# Minibinder substitutions against a tRNA-binding protein

The binder covered a patch of the target, a tRNA-binding protein, where a lysine- and arginine-bearing loop ran through a short helix into a strand, with another loop alongside. The binder was an 88-residue minibinder that met this surface with its first two helices and the loop between them.

Target sequence: METNLTWAEFEKVAMYVGTITEVKDFPEARKPAFQLTIDFGEVIGIRKTSAQITKRYAKEVLLNRQIVAVVNFPKKQIGKFMSECLVLGAVGEEGDVILLSPDFRIENGLRIG

Starting binder sequence: SEPRRLLENALQAQDYIYREADRLGLAKDKEIVALAKEVYKKVKRLEELVKAYERRGGDPEIERQILKVAAEARRAIDKAIEALRKAQ

Predicted structure:
């Protein structure tokens, strides 16, 4: 593992707390995934993304859940769907992804630092 | 305010249900999923009412609806927590 990370490099990754407000199946995706709509507060706004979290989570337990996401990647077209952020998770074996959340419910749009 | 506090408590309880389901490996369990869905429905309705109450400067009719829906949310939450407790 390299140990040359700079503070400037860390600060370039814009990570924020958001709340999942809608979850849809994503049948067009090559790998199993959900489409998520996420509220990041008034400054960042509403963003859409997909996430390969179908192995561990049903749609119903994702609604209103707070998550951590990177919001400053270039937008990415996935078929007809436009991905606008990257939801973060701990990556396990064989596509197992465990979402990250704040310890308690907080304001949408708070930055991770 | 009392309505905002009721909503905040319900949201915290919903988050607790999610954390326990995750910890127990039950985030896809049919019974837990169904109970979580009912909790979400009640919490979402409560949120809509609290926002309307705040926009209208404390309308008493909306406040009565808030108290009713908060009680319904509490019962849904209690059922979900009991189901999680029994699953241990």
């Amino acid at each position: 593992m390299e140990t040359n990370l700079t503070w400037a490099e860390f600060e370039k990754v814009a990570m924020y707390v958001g709340t999942i407000t809608e979850v849809k199946d994503f049948p067009e995706a090559r790998k199993p995934a959900f489409q998520l709509t996420i509220d990041f507060g008034e400054v960042i706004g509403i963003r859409k993304t997909s996430a390969q979290i179908t192995k561990r989570y049903a749609k119903e337990v994702l609604l209103n859940r707070q998550i951590v996401a990177v919001v400053n990647f270039p937008k990415k077209q996935i078929g007809k769907f436009m991905s606008e952020c990257l939801v973060l998770g701990a990556v396990g074996e064989e596509g197992d992804v465990i979402l990250l959340s704040p310890d308690f419910r907080i304001e949408n749009g708070l930055r991770i630092g | 305010s009392e309505p905002r506090r009721l909503l905040e408590n319900a949201l915290q309880a919903q988050d607790y249900i999610y954390r326990e389901a995750d910890r127990l490996g039950l985030a896809k369990d049919k019974e837990i999923v169904a109970l979580a869905k009912e909790v979400y429905k009640k919490v979402k309705r409560l949120e809509e009412l609290v926002k309307a109450y705040e926009r209208r400067g404390g309308d008493p009719e909306i406040e009565r609806q808030i108290l009713k829906v908060a009680a319904e949310a509490r019962r849904a939450i209690d059922k979900a927590i009991e189901a999680l407790r029994k699953a241990q």

Every structure here, and every gain, loss or tie in binding, was computed rather than measured. Each trial was built on and compared with the reference, meaning the best design up to that point. All substitutions were in the binder.

## Trial 1: Y18E + Y40L

The Y18E + Y40L variant's predicted binding fell far below that of the reference, the starting design. Binder Tyr18, in the first helix, had rested against target Val61, Leu63 and Arg65 and hydrogen-bonded to the Leu63 backbone. Tyr40, in the second helix, had covered target Leu63 and Asn64. The variant could not be placed reliably on the target. Removing both rings probably left this partly nonpolar patch poorly covered, though their effects were not separated.

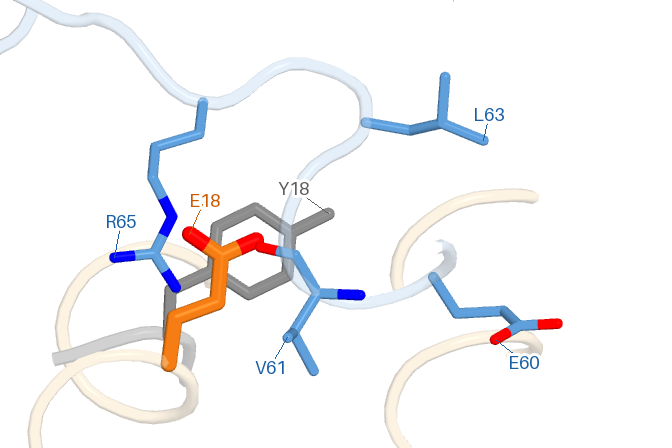
Y18E is shown near target Glu60, Val61, Leu63 and Arg65, with the old side chain gray, the new one orange and target residues blue. Throughout, dashed lines are the polar contacts of just the one model drawn; a bond that most other predictions lack is treated as absent in the text.

## Trial 2: K28N

With K28N, predicted binding stayed put. Lys28, in the binder's loop, had hydrogen-bonded to the backbone of target Thr54 and lain along Arg56, Tyr57 and Ala58. The shorter asparagine bonded to the target's Lys55 backbone instead and still touched Arg56. One backbone bond apparently served about as well as the other.

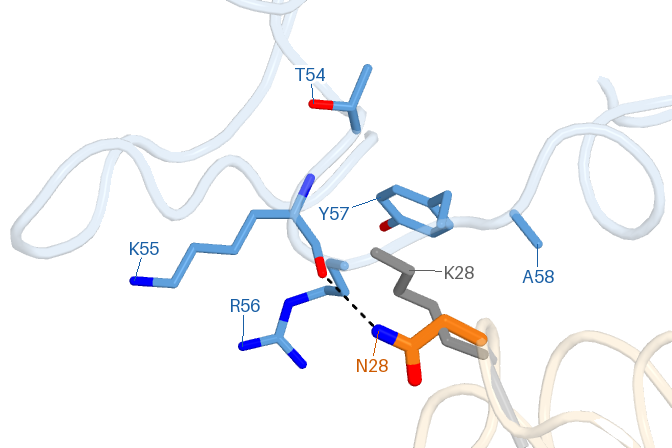
K28N is shown beside target residues Thr54 through Ala58.

## Trial 3: A27G

Relative to the reference, A27G strengthened the predicted association. Alanine and glycine at this loop position made the same backbone-to-backbone hydrogen bond with target Ala58, so the contacts did not explain the gain. Glycine's wider range of backbone angles may have eased the loop's fit. A27G was carried forward.

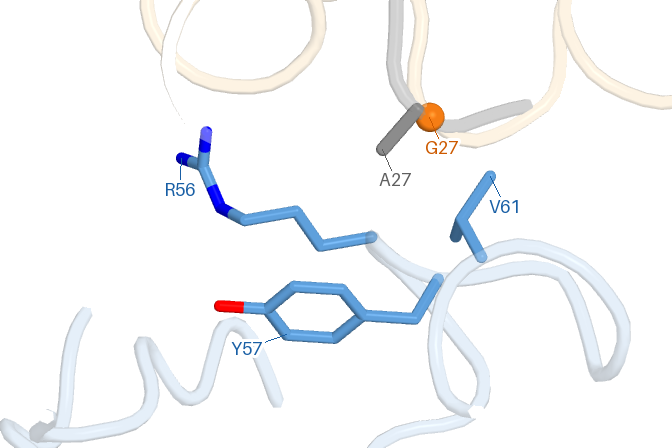
A27G is shown near target Arg56, Tyr57 and Val61.

## Trial 4: V33A + K37L

The V33A + K37L variant was predicted to bind better. Both positions lay in the second helix, facing target Glu60. Ala33 kept valine's contact with Glu60 but no longer reached Ala58, while Leu37 leaned on Glu60 as lysine had. Elsewhere, binder Lys28 gained contact with target Lys55, and binder Arg19 eased away from target Asp103. Leucine may have suited the nonpolar stem of Glu60, but neither substitution was tested alone here. Both entered the reference.

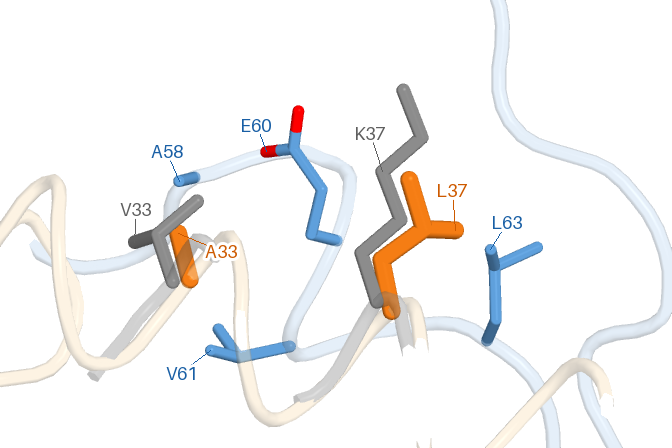
V33A + K37L is shown with target Ala58, Glu60, Val61 and Leu63.

## Trial 5: R19N + D22S

The R19N + D22S variant greatly underperformed the reference in predicted binding. In the first helix, Asp22 had formed a salt bridge with target Arg65. Serine hydrogen-bonded to Arg65 and contacted target Arg56 through a backbone hydrogen bond, but offered no charge. Position 19 went from grazing target Asp103 to grazing Arg65, and binder Lys28 lost target Lys55 and Tyr57. The missing charge pair was a plausible cause, although R19N could have contributed.

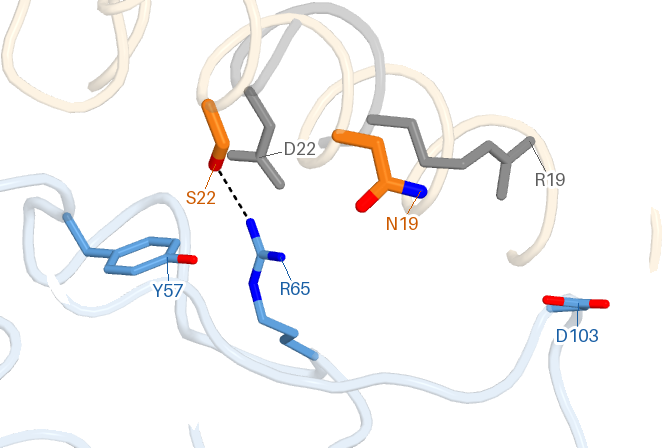
R19N + D22S is shown with target Tyr57, Arg65 and Asp103.

## Trial 6: Y18F + E48D

For Y18F + E48D, computed binding held steady. Phe18 kept the contacts with target Val61 and Arg65 and picked up Asn64, while giving up Leu63 and the hydrogen bond to its backbone. Position 48, in the second helix, had no lasting target contact in either form. The ring at position 18 thus seemed to matter more than its hydroxyl. The reference was unchanged.

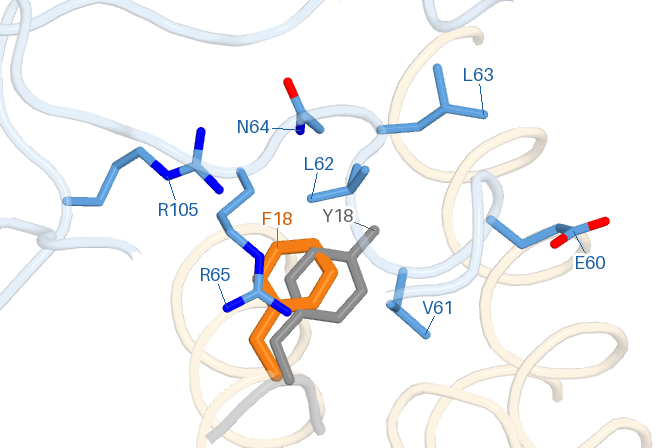
Y18F is shown among target Val61, Leu63, Asn64 and Arg65.

## Trial 7: D15P + Y18F + E48D + R56K

Compared with the reference, D15P + Y18F + E48D + R56K tightened the modelled association. In the first helix, Asp15 had formed a salt bridge with target Arg105, whereas proline nestled against both Phe104 and Arg105. Phe18 sat as in trial 6, and binder positions 48 and 56 made no sustained target contact. Binder Gln12 now lay against Arg105 and hydrogen-bonded to its backbone, binder Ala36 reached target Val61, and Lys28 lost target Lys55.

Since Y18F + E48D had been neutral, D15P was the likeliest contributor, though it was not separated from R56K. Proline often strains a helix, but its compact ring may have let this one settle against the target loop. All four substitutions were carried forward.

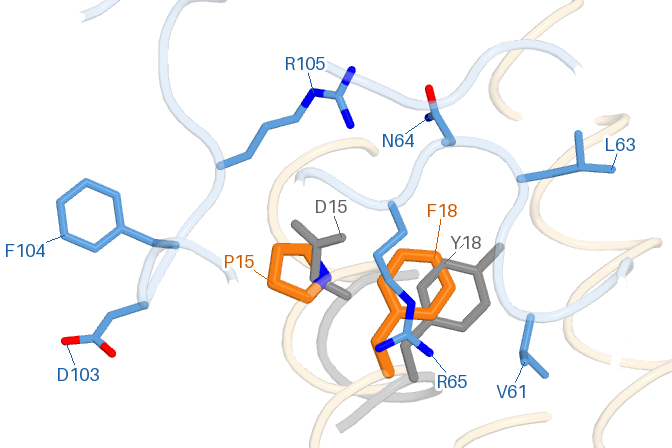
D15P and Y18F are shown with target Val61, Asn64, Arg65, Phe104 and Arg105.

## Trial 8: F18I

The F18I variant was expected to bind far worse. Phenylalanine had spanned target Val61, Asn64 and Arg65, but isoleucine reached only Arg65. Binder Gln12 no longer lay against target Arg105, Pro15 lost Phe104, and Ala36 lost Val61. A nonpolar side chain was apparently not enough, and the broad, flat ring may have helped seat both helices.

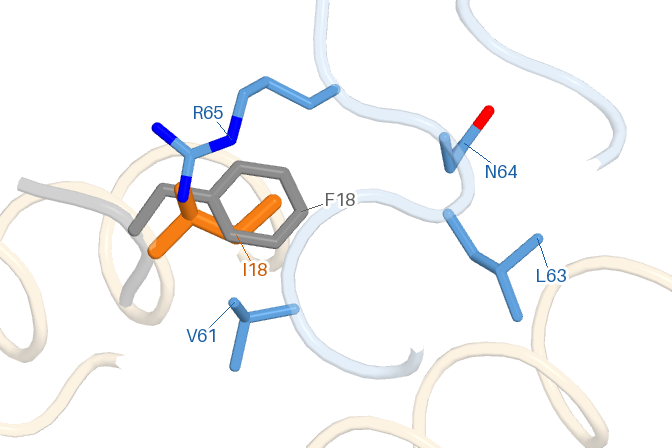
F18I is shown with target Val61, Leu63, Asn64 and Arg65.

## Trial 9: Y40F

The Y40F variant's predicted binding paralleled that of the reference. Phenylalanine covered target Leu63 and Asn64 just as tyrosine had, suggesting that the hydroxyl added little. The reference kept Tyr40.

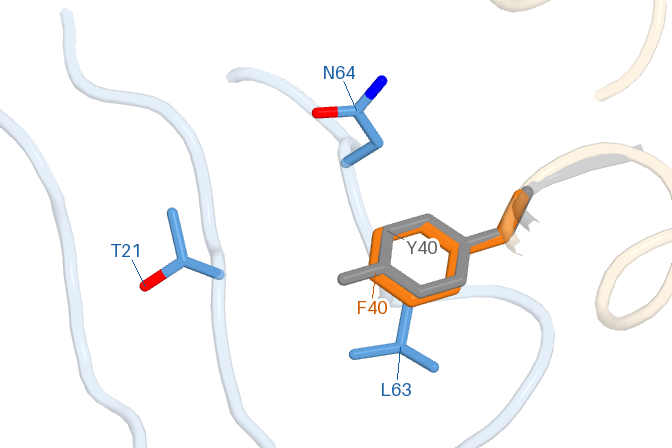
Y40F is shown with target Thr21, Leu63 and Asn64.

## Trial 10: A33V

With A33V, modelled binding stayed about level. Restoring valine kept the contact with target Glu60 and recovered Ala58, which binder Lys28 also touched again. Either small side chain seemed acceptable, hinting that K37L had mattered more in trial 4, although the surrounding design had since changed. Ala33 was retained.

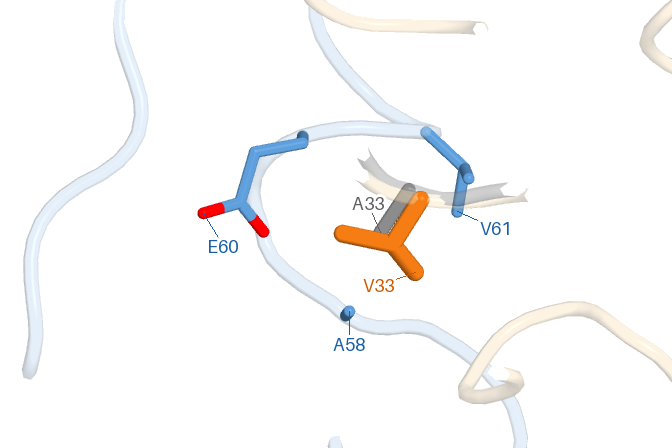
A33V is shown with target Ala58, Glu60 and Val61.

## Trial 11: Q12N + F18Y + G27T + A33V

Relative to the reference, Q12N + F18Y + G27T + A33V weakened the predicted association. Asn12 only brushed target Arg105, without glutamine's bond to its backbone. Tyr18 regained the Leu63 backbone bond but left Asn64, and binder Ala36 lost target Val61. Thr27 kept the Ala58 bond, added one to the target's Arg56 backbone and touched Tyr57 and Val61, while Val33 again reached Ala58. The added contacts brought no net benefit, and the loss could not be assigned to one substitution.

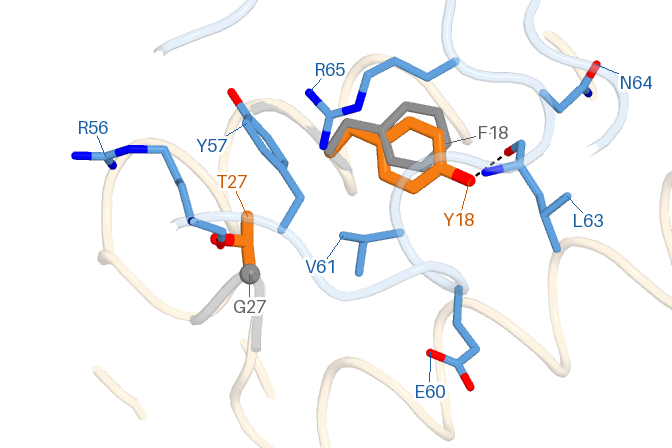
F18Y and G27T are shown with target Arg56, Tyr57, Val61, Leu63, Asn64 and Arg65.

## Trial 12: D22V

The D22V variant was predicted to bind much more weakly, and its position on the target was uncertain. Valine could not replace aspartate's salt bridge with target Arg65, and it is also a poorer fit for helices than many nonpolar residues. Together with trial 5, this lone substitution suggested that position 22 needed a negative charge.

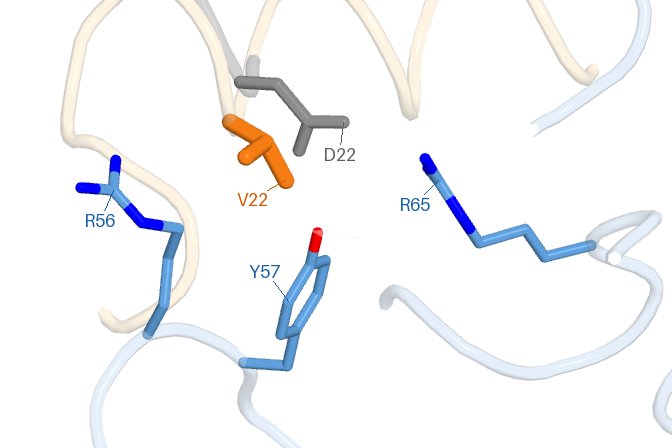
D22V is shown with target Arg56, Tyr57 and Arg65.

## Trial 13: L37F + Y40E

The L37F + Y40E variant's computed binding fell far short of the reference, with no dependable bound arrangement. Leu37 had adjoined target Glu60, and Tyr40 had covered Leu63 and Asn64. A charge beside Leu63 may have been unfavorable, or phenylalanine too bulky beside Glu60. As in trial 1, the ring at position 40 was lost alongside another change.

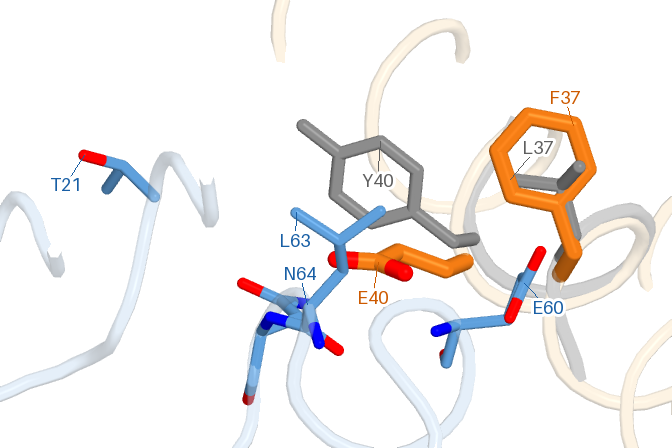
L37F + Y40E is shown laid onto the earlier design's pose, with target Thr21, Glu60, Leu63 and Asn64.

## Trial 14: F18Y + A33Q

For F18Y + A33Q, predicted binding dropped sharply. Tyr18 again traded target Asn64 for the Leu63 backbone bond, and binder Ala36 again lost target Val61. Gln33 touched Ala58 and Glu60 and added a hydrogen bond to Glu60. The longer glutamine may have held the second helix away from the target, or tyrosine may have fitted less well after the trial 7 changes.

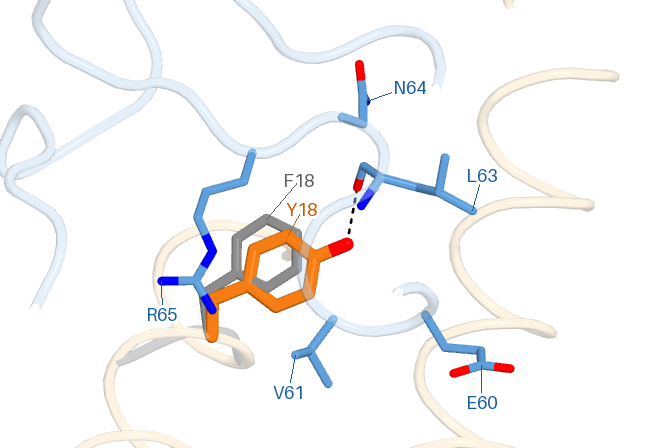
F18Y is shown with target Glu60, Val61, Leu63, Asn64 and Arg65.

## Trial 15: Q12N + Q14R

Against the reference, Q12N + Q14R greatly weakened the modelled association. Both first-helix glutamines had made hydrogen bonds, Gln12 to the target's Arg105 backbone and Gln14 to target Asn64. The variant yielded no trustworthy placement. Asparagine may have been too short, and arginine may have been unwelcome on a surface already bearing Arg65 and Arg105.

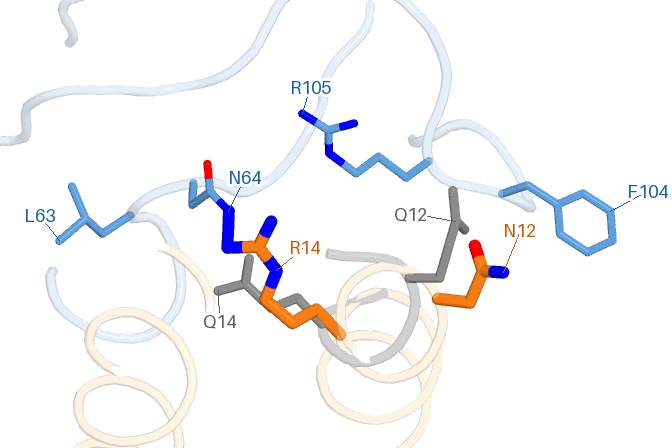
Q12N + Q14R is shown with target Leu63, Asn64, Phe104 and Arg105.

## Trial 16: Q12N + L37V

The Q12N + L37V variant was expected to bind far worse. Asn12 again lost the backbone bond and only skimmed target Arg105. Val37 still touched target Glu60, but binder Phe18 lost Val61. Every variant containing Q12N had fared poorly, which pointed to glutamine's extra reach, although Q12N was never tried alone.

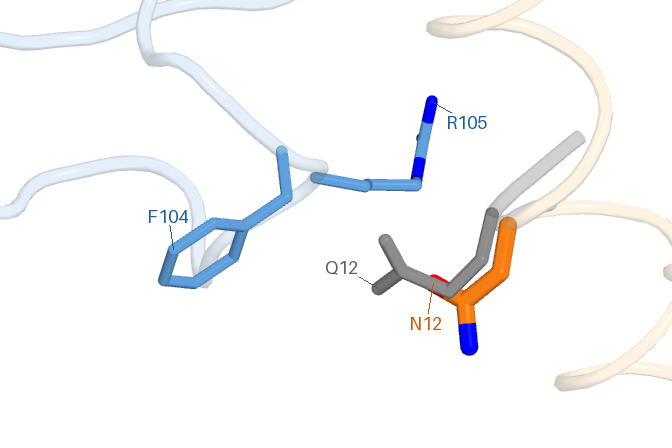
Q12N is shown with target Phe104 and Arg105.

## The final design

The best design overall came from trial 7 and carried D15P + Y18F + A27G + V33A + K37L + E48D + R56K. It was predicted to bind far better than the starting design, and its interface was modelled with confidence.

Final binder sequence: SEPRRLLENALQAQPYIFREADRLGLGKDKEIAALALEVYKKVKRLEDLVKAYERKGGDPEIERQILKVAAEARRAIDKAIEALRKAQ

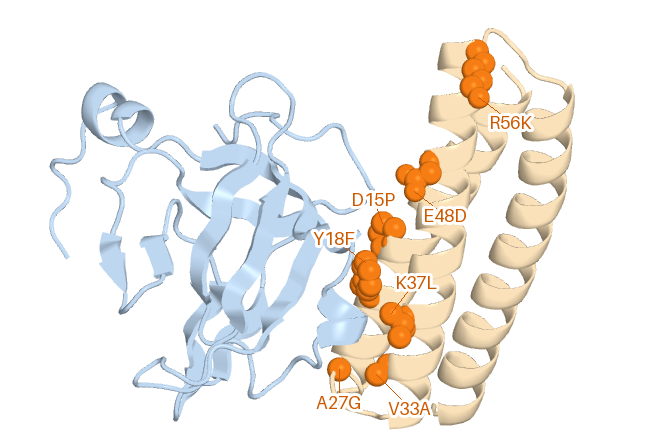
The final complex is shown with the target pale blue, the binder pale orange and side chains that differ from the start as orange spheres.

## What this target wanted from a binder

The predictions most clearly favored an aromatic ring at binder position 18, over target Val61 and Arg65, and aspartate at 22, paired with Arg65. Beside the target's Phe104 and Arg105 they favored Gln12 and Pro15, and opposite Asn64 they favored Gln14, though this evidence came from combined substitutions. Leu11 also touched Arg105 but was never varied.

In the binder's loop, the predictions favored glycine at 27, bonded through its backbone to target Ala58, and accepted lysine or asparagine at 28. In the second helix, they favored alanine or valine at 33 and leucine at 37 against target Glu60, with tyrosine or phenylalanine at 40 over Leu63 and Asn64.

They argued against removing the ring at 18 or the charge at 22. Less directly, they disfavored a shorter side chain at 12, arginine at 14, glutamine at 33, valine or phenylalanine at 37, and a nonaromatic residue at 40. Extra hydrogen bonds alone were no guide to better predicted binding.